# An antibody Fv against a rhodanese-like domain

The starting design was an antibody Fv set against a rhodanese-like domain-containing protein from Hyphomicrobiales.

Target sequence: MYKGDLTPLETMERLTSSQSAVLLDVRTMPEWNYVGVPAVERLLTVEWQTFPSGAVNESFVAQVEQAGVPKDAEVFAICRSGVRSIAAAKALTAAGYESVYNVLEGFEGDKDSAGHRGNVGGWKHHGLPWTQG

Starting design: VH: DVQLQESGPSLVKPSQTLSLTCSVTGDTKNFPIWSWIRKFPGNRLEYMGYVLNVGRPRYNPSLKSRISITRDTSKNQYYLDLNSVTTEDTATYYCANGPFGYWGQGTLVTVSA VL: DIVLTQSPATLSVTPGNSVSLSCRASQSVKKDLHWYQQKSHESPRLLIKFADELLSGIPSRFSGSGSGTDFTLSINSVETEDFGMYFCQQTEAKLSTFGGGTKLEIK

Co-folded model of the target and the binder:
Amino acid sequence: MYKGDLTPLETMERLTSSQSAVLLDVRTMPEWNYVGVPAVERLLTVEWQTFPSGAVNESFVAQVEQAGVPKDAEVFAICRSGVRSIAAAKALTAAGYESVYNVLEGFEGDKDSAGHRGNVGGWKHHGLPWTQG
Amino acid sequence: DVQLQESGPSLVKPSQTLSLTCSVTGDTKNFPIWSWIRKFPGNRLEYMGYVLNVGRPRYNPSLKSRISITRDTSKNQYYLDLNSVTTEDTATYYCANGPFGYWGQGTLVTVSA
Amino acid sequence: DIVLTQSPATLSVTPGNSVSLSCRASQSVKKDLHWYQQKSHESPRLLIKFADELLSGIPSRFSGSGSGTDFTLSINSVETEDFGMYFCQQTEAKLSTFGGGTKLEIK
Repeated sequence: MYKGDLTPLETMERLTSSQSAVLLDVRTMPEWNYVGVPAVERLLTVEWQTFPSGAVNESFVAQVEQAGVPKDAEVFAICRSGVRSIAAAKALTAAGYESVYNVLEGFEGDKDSAGHRGNVGGWKHHGLPWTQG
Repeated sequence: DVQLQESGPSLVKPSQTLSLTCSVTGDTKNFPIWSWIRKFPGNRLEYMGYVLNVGRPRYNPSLKSRISITRDTSKNQYYLDLNSVTTEDTATYYCANGPFGYWGQGTLVTVSA
Repeated sequence: DIVLTQSPATLSVTPGNSVSLSCRASQSVKKDLHWYQQKSHESPRLLIKFADELLSGIPSRFSGSGSGTDFTLSINSVETEDFGMYFCQQTEAKLSTFGGGTKLEIK
């Protein structure tokens, strides 16, 4: 299936500890532009589903391969709240990537009872580095 | 540019708790990992564990029942508590930024009756 | 635990000559291997990260190489300030470990 799940904080530890480790943001370009992106040295951005249609990006694996990520590298797939990234991690694992992980909670996390993201989890909630335009 | 300074007692009696403080100055944002390492007589180094900014520590399994690493982010301080010490815990203790990187000056702690 | 074995334990060299220090891991650590220098009464100083990335401010006579299980720290034209202890550290595993060190001393 894929190698496992990590929290945002555990993911950051691995990104710091392992040179080949990459954070793979599988959200859409509007999300990167308007919500922000993780601010880590080895960030890759490849849409799992295309905007605005929501269709699966059939070129997803090819685009990751074109980025030159070694097959034995640790790859941490992150999306908004930890759902799309599971499918992305499975697709990469099927393509021969040996150590693909899902980042639990995602970038923004789940909505709270008032419908706001970032209050119950996520990369931003934990104070991990990020930027926006 | 981060500066680290360890402080605490230089002498602790067996069976007591060793408590050390790491005081950090400089730019600490965006680097959430703070570690403790010790150096025994004879130059053997042991990674003791780390704490993340949100306070979720990870420990060397050999120390798991005795070690506590905590933080106070309002003071930029990180703490090591090592319970039930013996003379075999005599070492120089270092705090460090990250899983590898910059270390403080170190503080020698002797465990002796 | 991943064991790091450093050799030789002591290396005697005349200033101006070049040396190589070895660190071998009991299993692959990829490139997640770092080198420190520690002089008497000082804290360890990071020289090289990720096997071969020289830190800013470290003299260019230092270099690193290797991946997997075999790693080398090289010092081209040793200077008197270079004498001291050298340690390797791996961060590939959840539990980080260090080698036993190589003492670089004047011949």

Residues are numbered sequentially along each chain, without an antibody numbering scheme. The heavy chain lay across the target's helical Leu9, Met12, Glu13 and Thr16, reaching His126 and Leu128. The light chain met Arg14, Ser17 and the following loop at Ser18 and Gln19. All structures and binding outcomes here were estimated by computation, and none was measured. Each candidate was made from, and compared with, the template, the best design up to that point.

## The heavy-chain CDR-H2 and CDR-H1 loops

The heavy-chain N53G variant, modelled with the target, was seemingly a stronger binder and became the template. Neither residue at this CDR-H2 position held a steady contact, and heavy-chain Pro32 and Val54 lost their packing on target Met12 and Leu9, respectively. The contacts did not explain the gain, though glycine may have eased the loop's backbone.

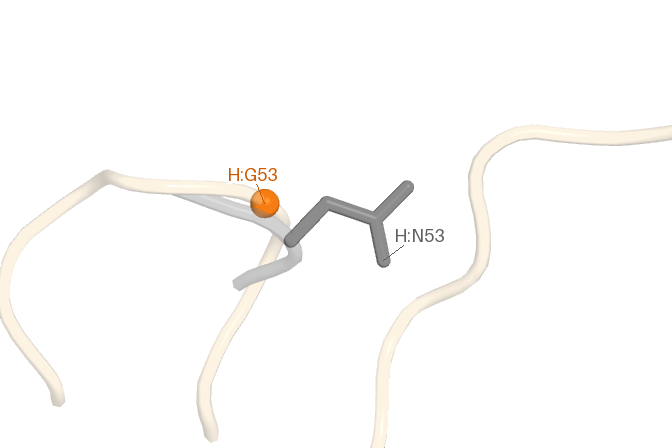
Heavy-chain N53G, with no target residue near enough to draw; close-ups show old side chains in gray, new ones in orange and target residues in blue. Each close-up shows one of several predicted models, with close polar atoms joined by dashes; the description keeps to bonds found in a majority of the models.

Heavy-chain V54K/R56H with light-chain L55M greatly improved predicted affinity, and all were carried into the template. Val54 had only grazed target Leu9 and His126, whereas Lys54 hydrogen-bonded to the His125 backbone and lay against His126 and Gly127. Lysine's reach and terminal amine plausibly suited this helix end. His56 packed on target Leu9, where Arg56 had found no lasting partner, while light-chain position 55 stayed out of contact. The pose shifted, and heavy-chain Arg58 left target Glu10 for Glu13. No single substitution could be credited.

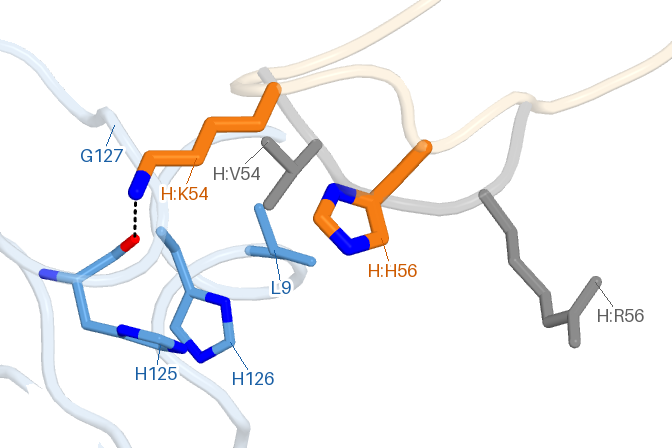
Heavy-chain V54K/R56H with target Leu9, His125, His126 and Gly127, the old binder laid onto the new pose.

With heavy-chain N30S, the predicted grip neither tightened nor loosened, and the template stood. Asn30 had brushed target Ala39 and Pro129, and Ser30 made no steady contact, suggesting that this edge of CDR-H1 contributed little.

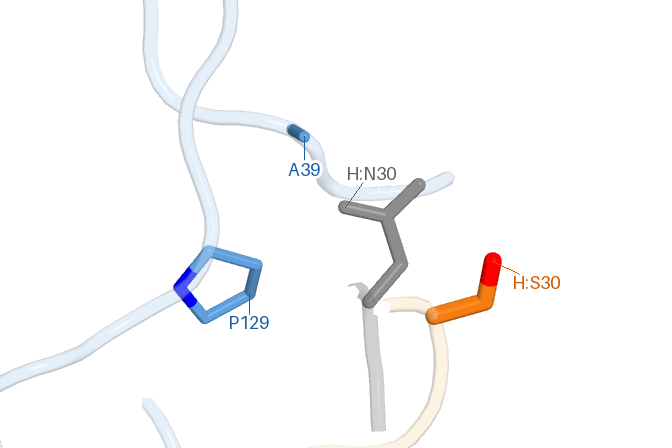
Heavy-chain N30S beside target Ala39 and Pro129.

Upon heavy-chain R58N, the complex was predicted to form far less readily. Arg58 had packed against target Glu13 and formed a salt bridge with it; the shorter, neutral asparagine did neither. Heavy-chain Tyr50 and Leu52 also lost their hold on Glu13, so the arginine probably organized a cluster around that carboxylate.

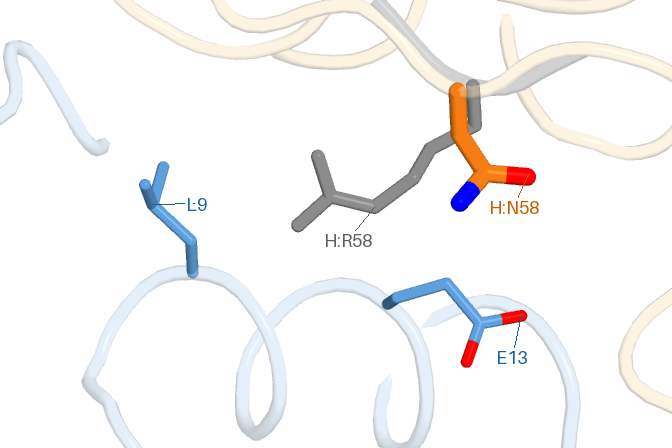
Heavy-chain R58N with target Leu9 and Glu13.

## The light chain and the Ser17–Gln19 stretch

The computed effect of light-chain D32G on binding was detrimental. Asp32, in CDR-L1, had rested on target Ser18 and hydrogen-bonded to it and to the Gln19 backbone. Glycine offered no side chain for this. Light-chain Thr91 also let go of target Ser17, and Glu92 lost its backbone hydrogen bond to Arg14, implying that the aspartate steadied a wider polar network.

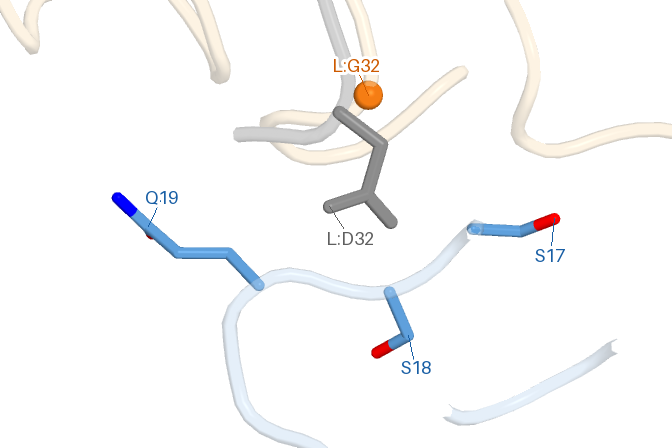
Light-chain D32G with target Ser17, Ser18 and Gln19.

The light-chain F50Y candidate appeared no different as a binder in the model and was not kept. Phe50, in CDR-L2, had covered target Ser17, Ser18 and Gln19. Tyrosine retained the Ser18 and Gln19 packing and exchanged the Ser17 contact for a hydrogen bond to the Thr16 backbone, apparently an even trade.

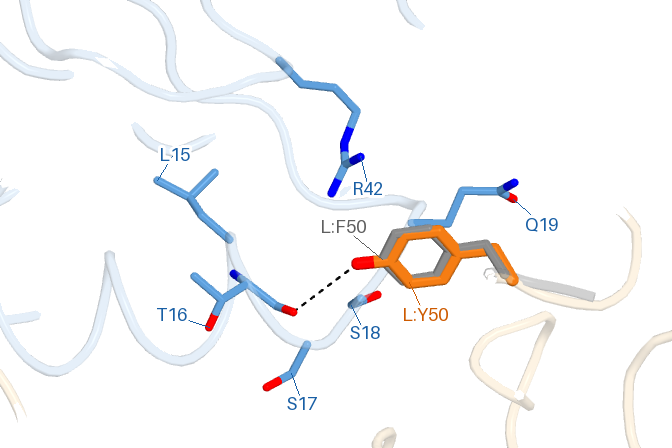
Light-chain F50Y with the target's Leu15–Gln19 stretch and Arg42.

Heavy-chain R58E with light-chain D32V/T91D sharply weakened predicted affinity. The complex could not be modelled reliably, so the new contacts were unknown. Glutamate would have brought a like charge toward target Glu13, valine could not reproduce Asp32's hydrogen bonds, and Thr91 had packed on target Ser17 while bonding to its backbone. Any of these changes could have contributed.

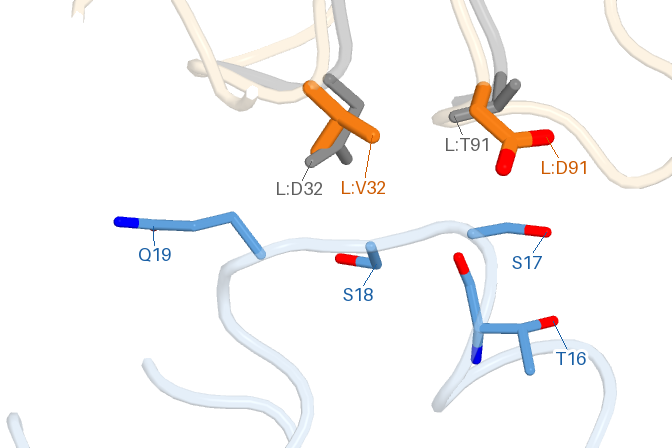
Light-chain D32V/T91D with target Thr16 through Gln19, the variant laid onto the template's pose.

## The helix face at Glu13 and Thr16

The modelled grip of the heavy-chain P99Q variant was essentially unchanged. In CDR-H3, proline's packing on target Thr16 gave way to a glutamine hydrogen bond with the same residue. Threonine offers both a methyl and a hydroxyl, which may explain why either partner served.

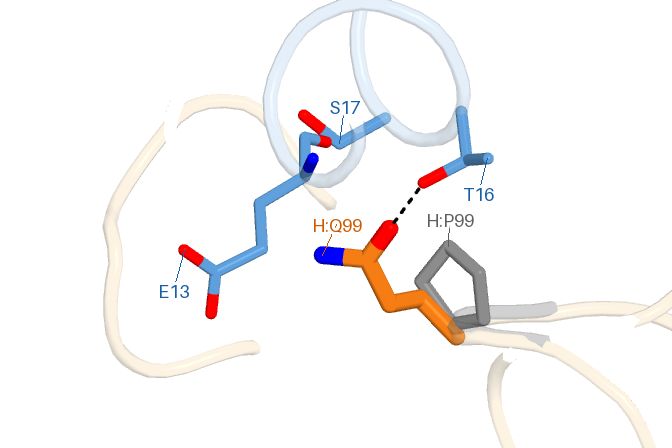
Heavy-chain P99Q with target Glu13, Thr16 and Ser17.

After heavy-chain K29R/P57T with light-chain K94L, the complex was expected to form about as readily. Position 29 still skimmed target Pro129, and position 57 remained out of contact. Leu94 packed on target Glu13, which Lys94 had not engaged, and heavy-chain His56 gained a hydrogen bond there. The added contacts brought no net benefit, and neither this candidate nor the previous one was adopted.

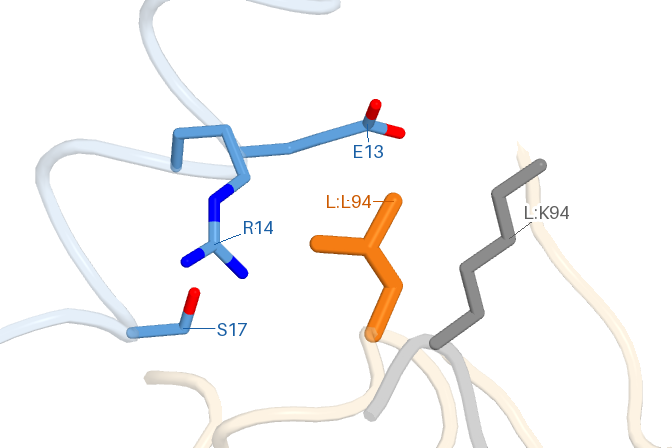
Light-chain K94L with target Glu13, Arg14 and Ser17.

The predicted effect of heavy-chain L52Y/F100Y with light-chain F50W was strongly detrimental. Tyr52 kept leucine's contact with target Leu9 but not with Glu13. Tyr100, like phenylalanine, hardly reached Thr16, and Trp50 covered the same residues as Phe50. Heavy-chain Pro32 and Lys54 slipped off target Pro129 and Gly127, respectively. The larger side chains may have disturbed the fit, but their effects could not be separated.

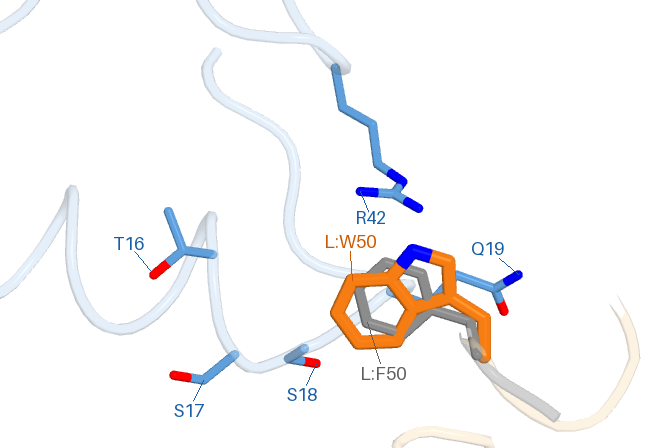
Light-chain F50W with target Thr16 through Gln19 and Arg42.

## The CDR2 loops of both chains and their heavy-chain neighbours

In the model, the light-chain E53D variant seemed neither a stronger nor a weaker binder. Glu53 had only a marginal contact with target Gln19, and the shorter aspartate lost it without evident cost.

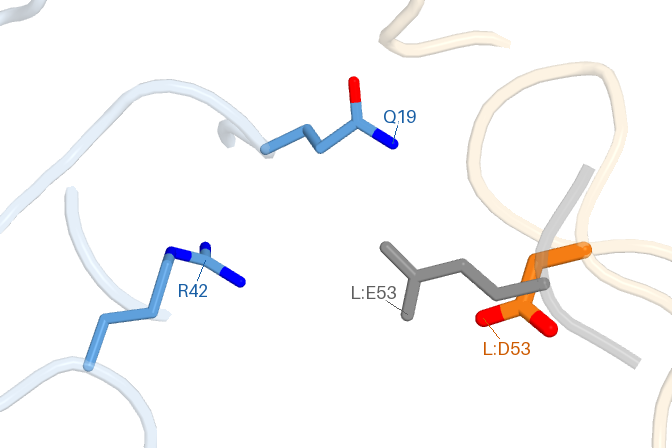
Light-chain E53D with target Gln19 and Arg42.

Heavy-chain H56K weakened predicted affinity. The histidine ring had packed on target Leu9, but lysine, like the original arginine, made no steady contact. Heavy-chain Arg58 also lost its packing on target Glu13. A compact ring probably suited this hydrophobic spot better than a flexible cation.

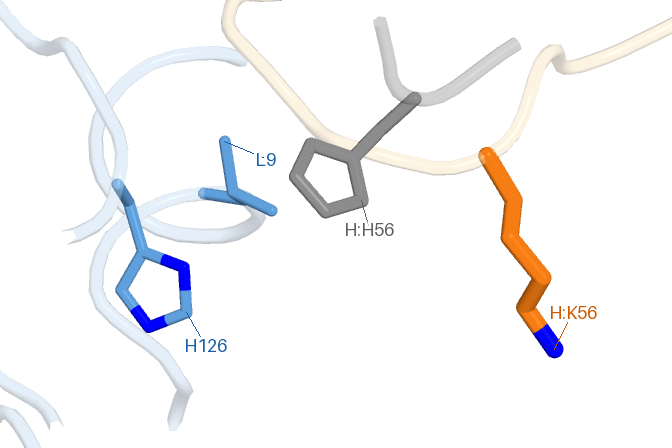
Heavy-chain H56K with target Leu9 and His126.

Heavy-chain F100I left the computed grip much as it was. Both residues made only glancing contact with target Thr16, so binding apparently did not require an aromatic ring at this CDR-H3 position.

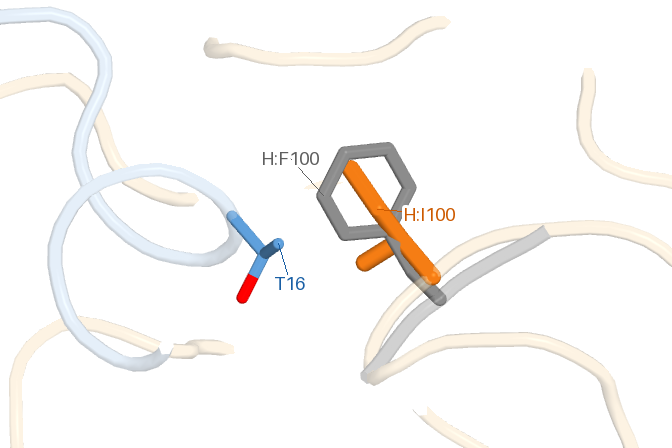
Heavy-chain F100I beside target Thr16.

Upon heavy-chain K54L with light-chain E53N/T91I, the complex was predicted to form much less readily, and no trustworthy pose emerged. Leucine and isoleucine lacked the groups with which Lys54 and Thr91 had hydrogen-bonded to the target backbone at His125 and Ser17. These losses seemed likelier causes than removing Glu53's faint touch on Gln19, although none was tested alone.

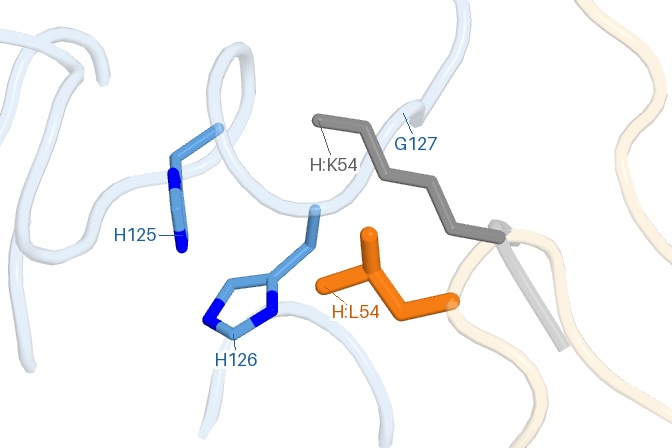
Heavy-chain K54L with target His125, His126 and Gly127, the variant laid onto the template's pose.

The effect of heavy-chain P99T/F100Y with light-chain F50N on modelled binding was markedly unfavorable. Thr99 preserved the packing on target Thr16, while Tyr100 drifted out of contact. Asn50 touched Gln19 but left Ser17 and Ser18, which Phe50 had covered. Losing the ring was a plausible cause, but F100Y had also featured in an earlier poor candidate and could not be excluded.

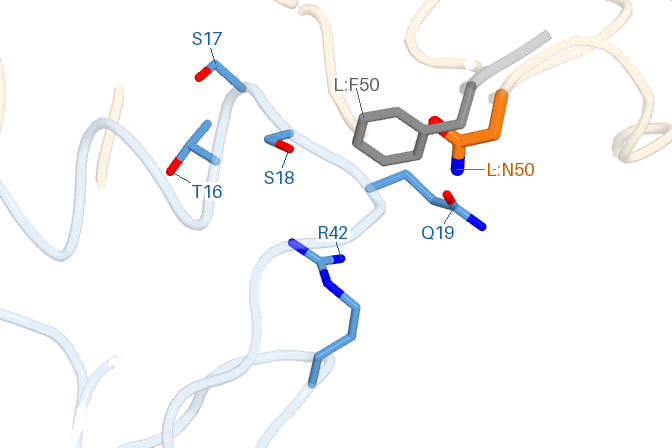
Light-chain F50N with target Thr16 through Gln19 and Arg42.

The heavy-chain I33F variant was predicted to bind much like the template. Ile33 had packed on target Thr16, which phenylalanine scarcely met. Heavy-chain Phe31 moved onto Met12 and Thr16, and Leu52 switched from Glu13 to Met12 as Pro32 left it. The packing seemed merely redistributed, and the template was retained.

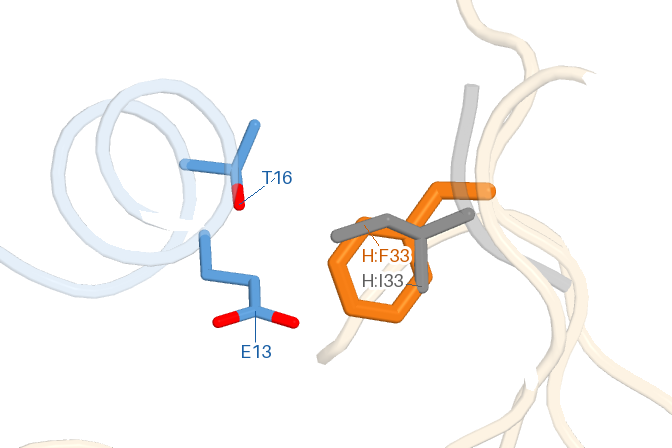
Heavy-chain I33F with target Glu13 and Thr16.

## The interface as a whole

The best design carried heavy-chain N53G/V54K/R56H and light-chain L55M. It was predicted to bind far better than the starting design, with a confidently modelled interface.

Final design: VH: DVQLQESGPSLVKPSQTLSLTCSVTGDTKNFPIWSWIRKFPGNRLEYMGYVLGKGHPRYNPSLKSRISITRDTSKNQYYLDLNSVTTEDTATYYCANGPFGYWGQGTLVTVSA VL: DIVLTQSPATLSVTPGNSVSLSCRASQSVKKDLHWYQQKSHESPRLLIKFADELMSGIPSRFSGSGSGTDFTLSINSVETEDFGMYFCQQTEAKLSTFGGGTKLEIK

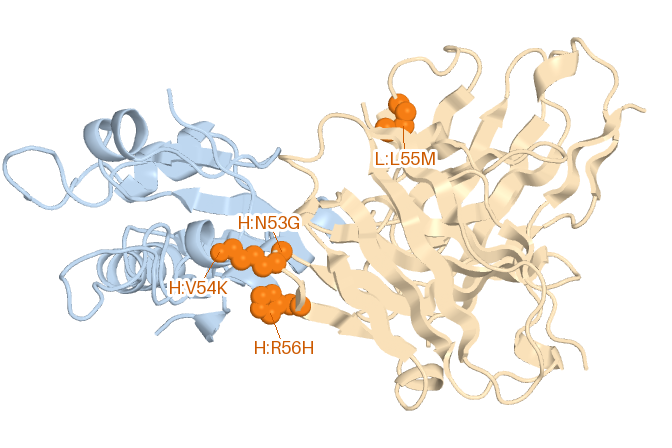
The final complex, with the target pale blue, the binder pale orange and side chains differing from the start as orange spheres.

On the heavy chain, the predictions favored Arg58 against target Glu13, supported by Tyr50 and Leu52, a histidine ring at 56 on Leu9, and glycine at 53. On the light chain, they favored Asp32 hydrogen-bonding to the Ser18–Gln19 loop, with phenylalanine or tyrosine at 50 covering it. Heavy-chain Lys54 and light-chain Thr91, both donors to the target backbone, also appeared worth keeping, though they were changed only in combinations. Heavy-chain positions 30, 33, 99 and 100 and light-chain 53 each tolerated a substitution without gain.

The predictions argued against removing the positive charge facing Glu13, stripping light-chain Asp32 of its side chain, or placing lysine at heavy-chain 56. Less certainly, they disfavored replacing hydrogen-bonding residues with aliphatic ones or enlarging several interface side chains at once.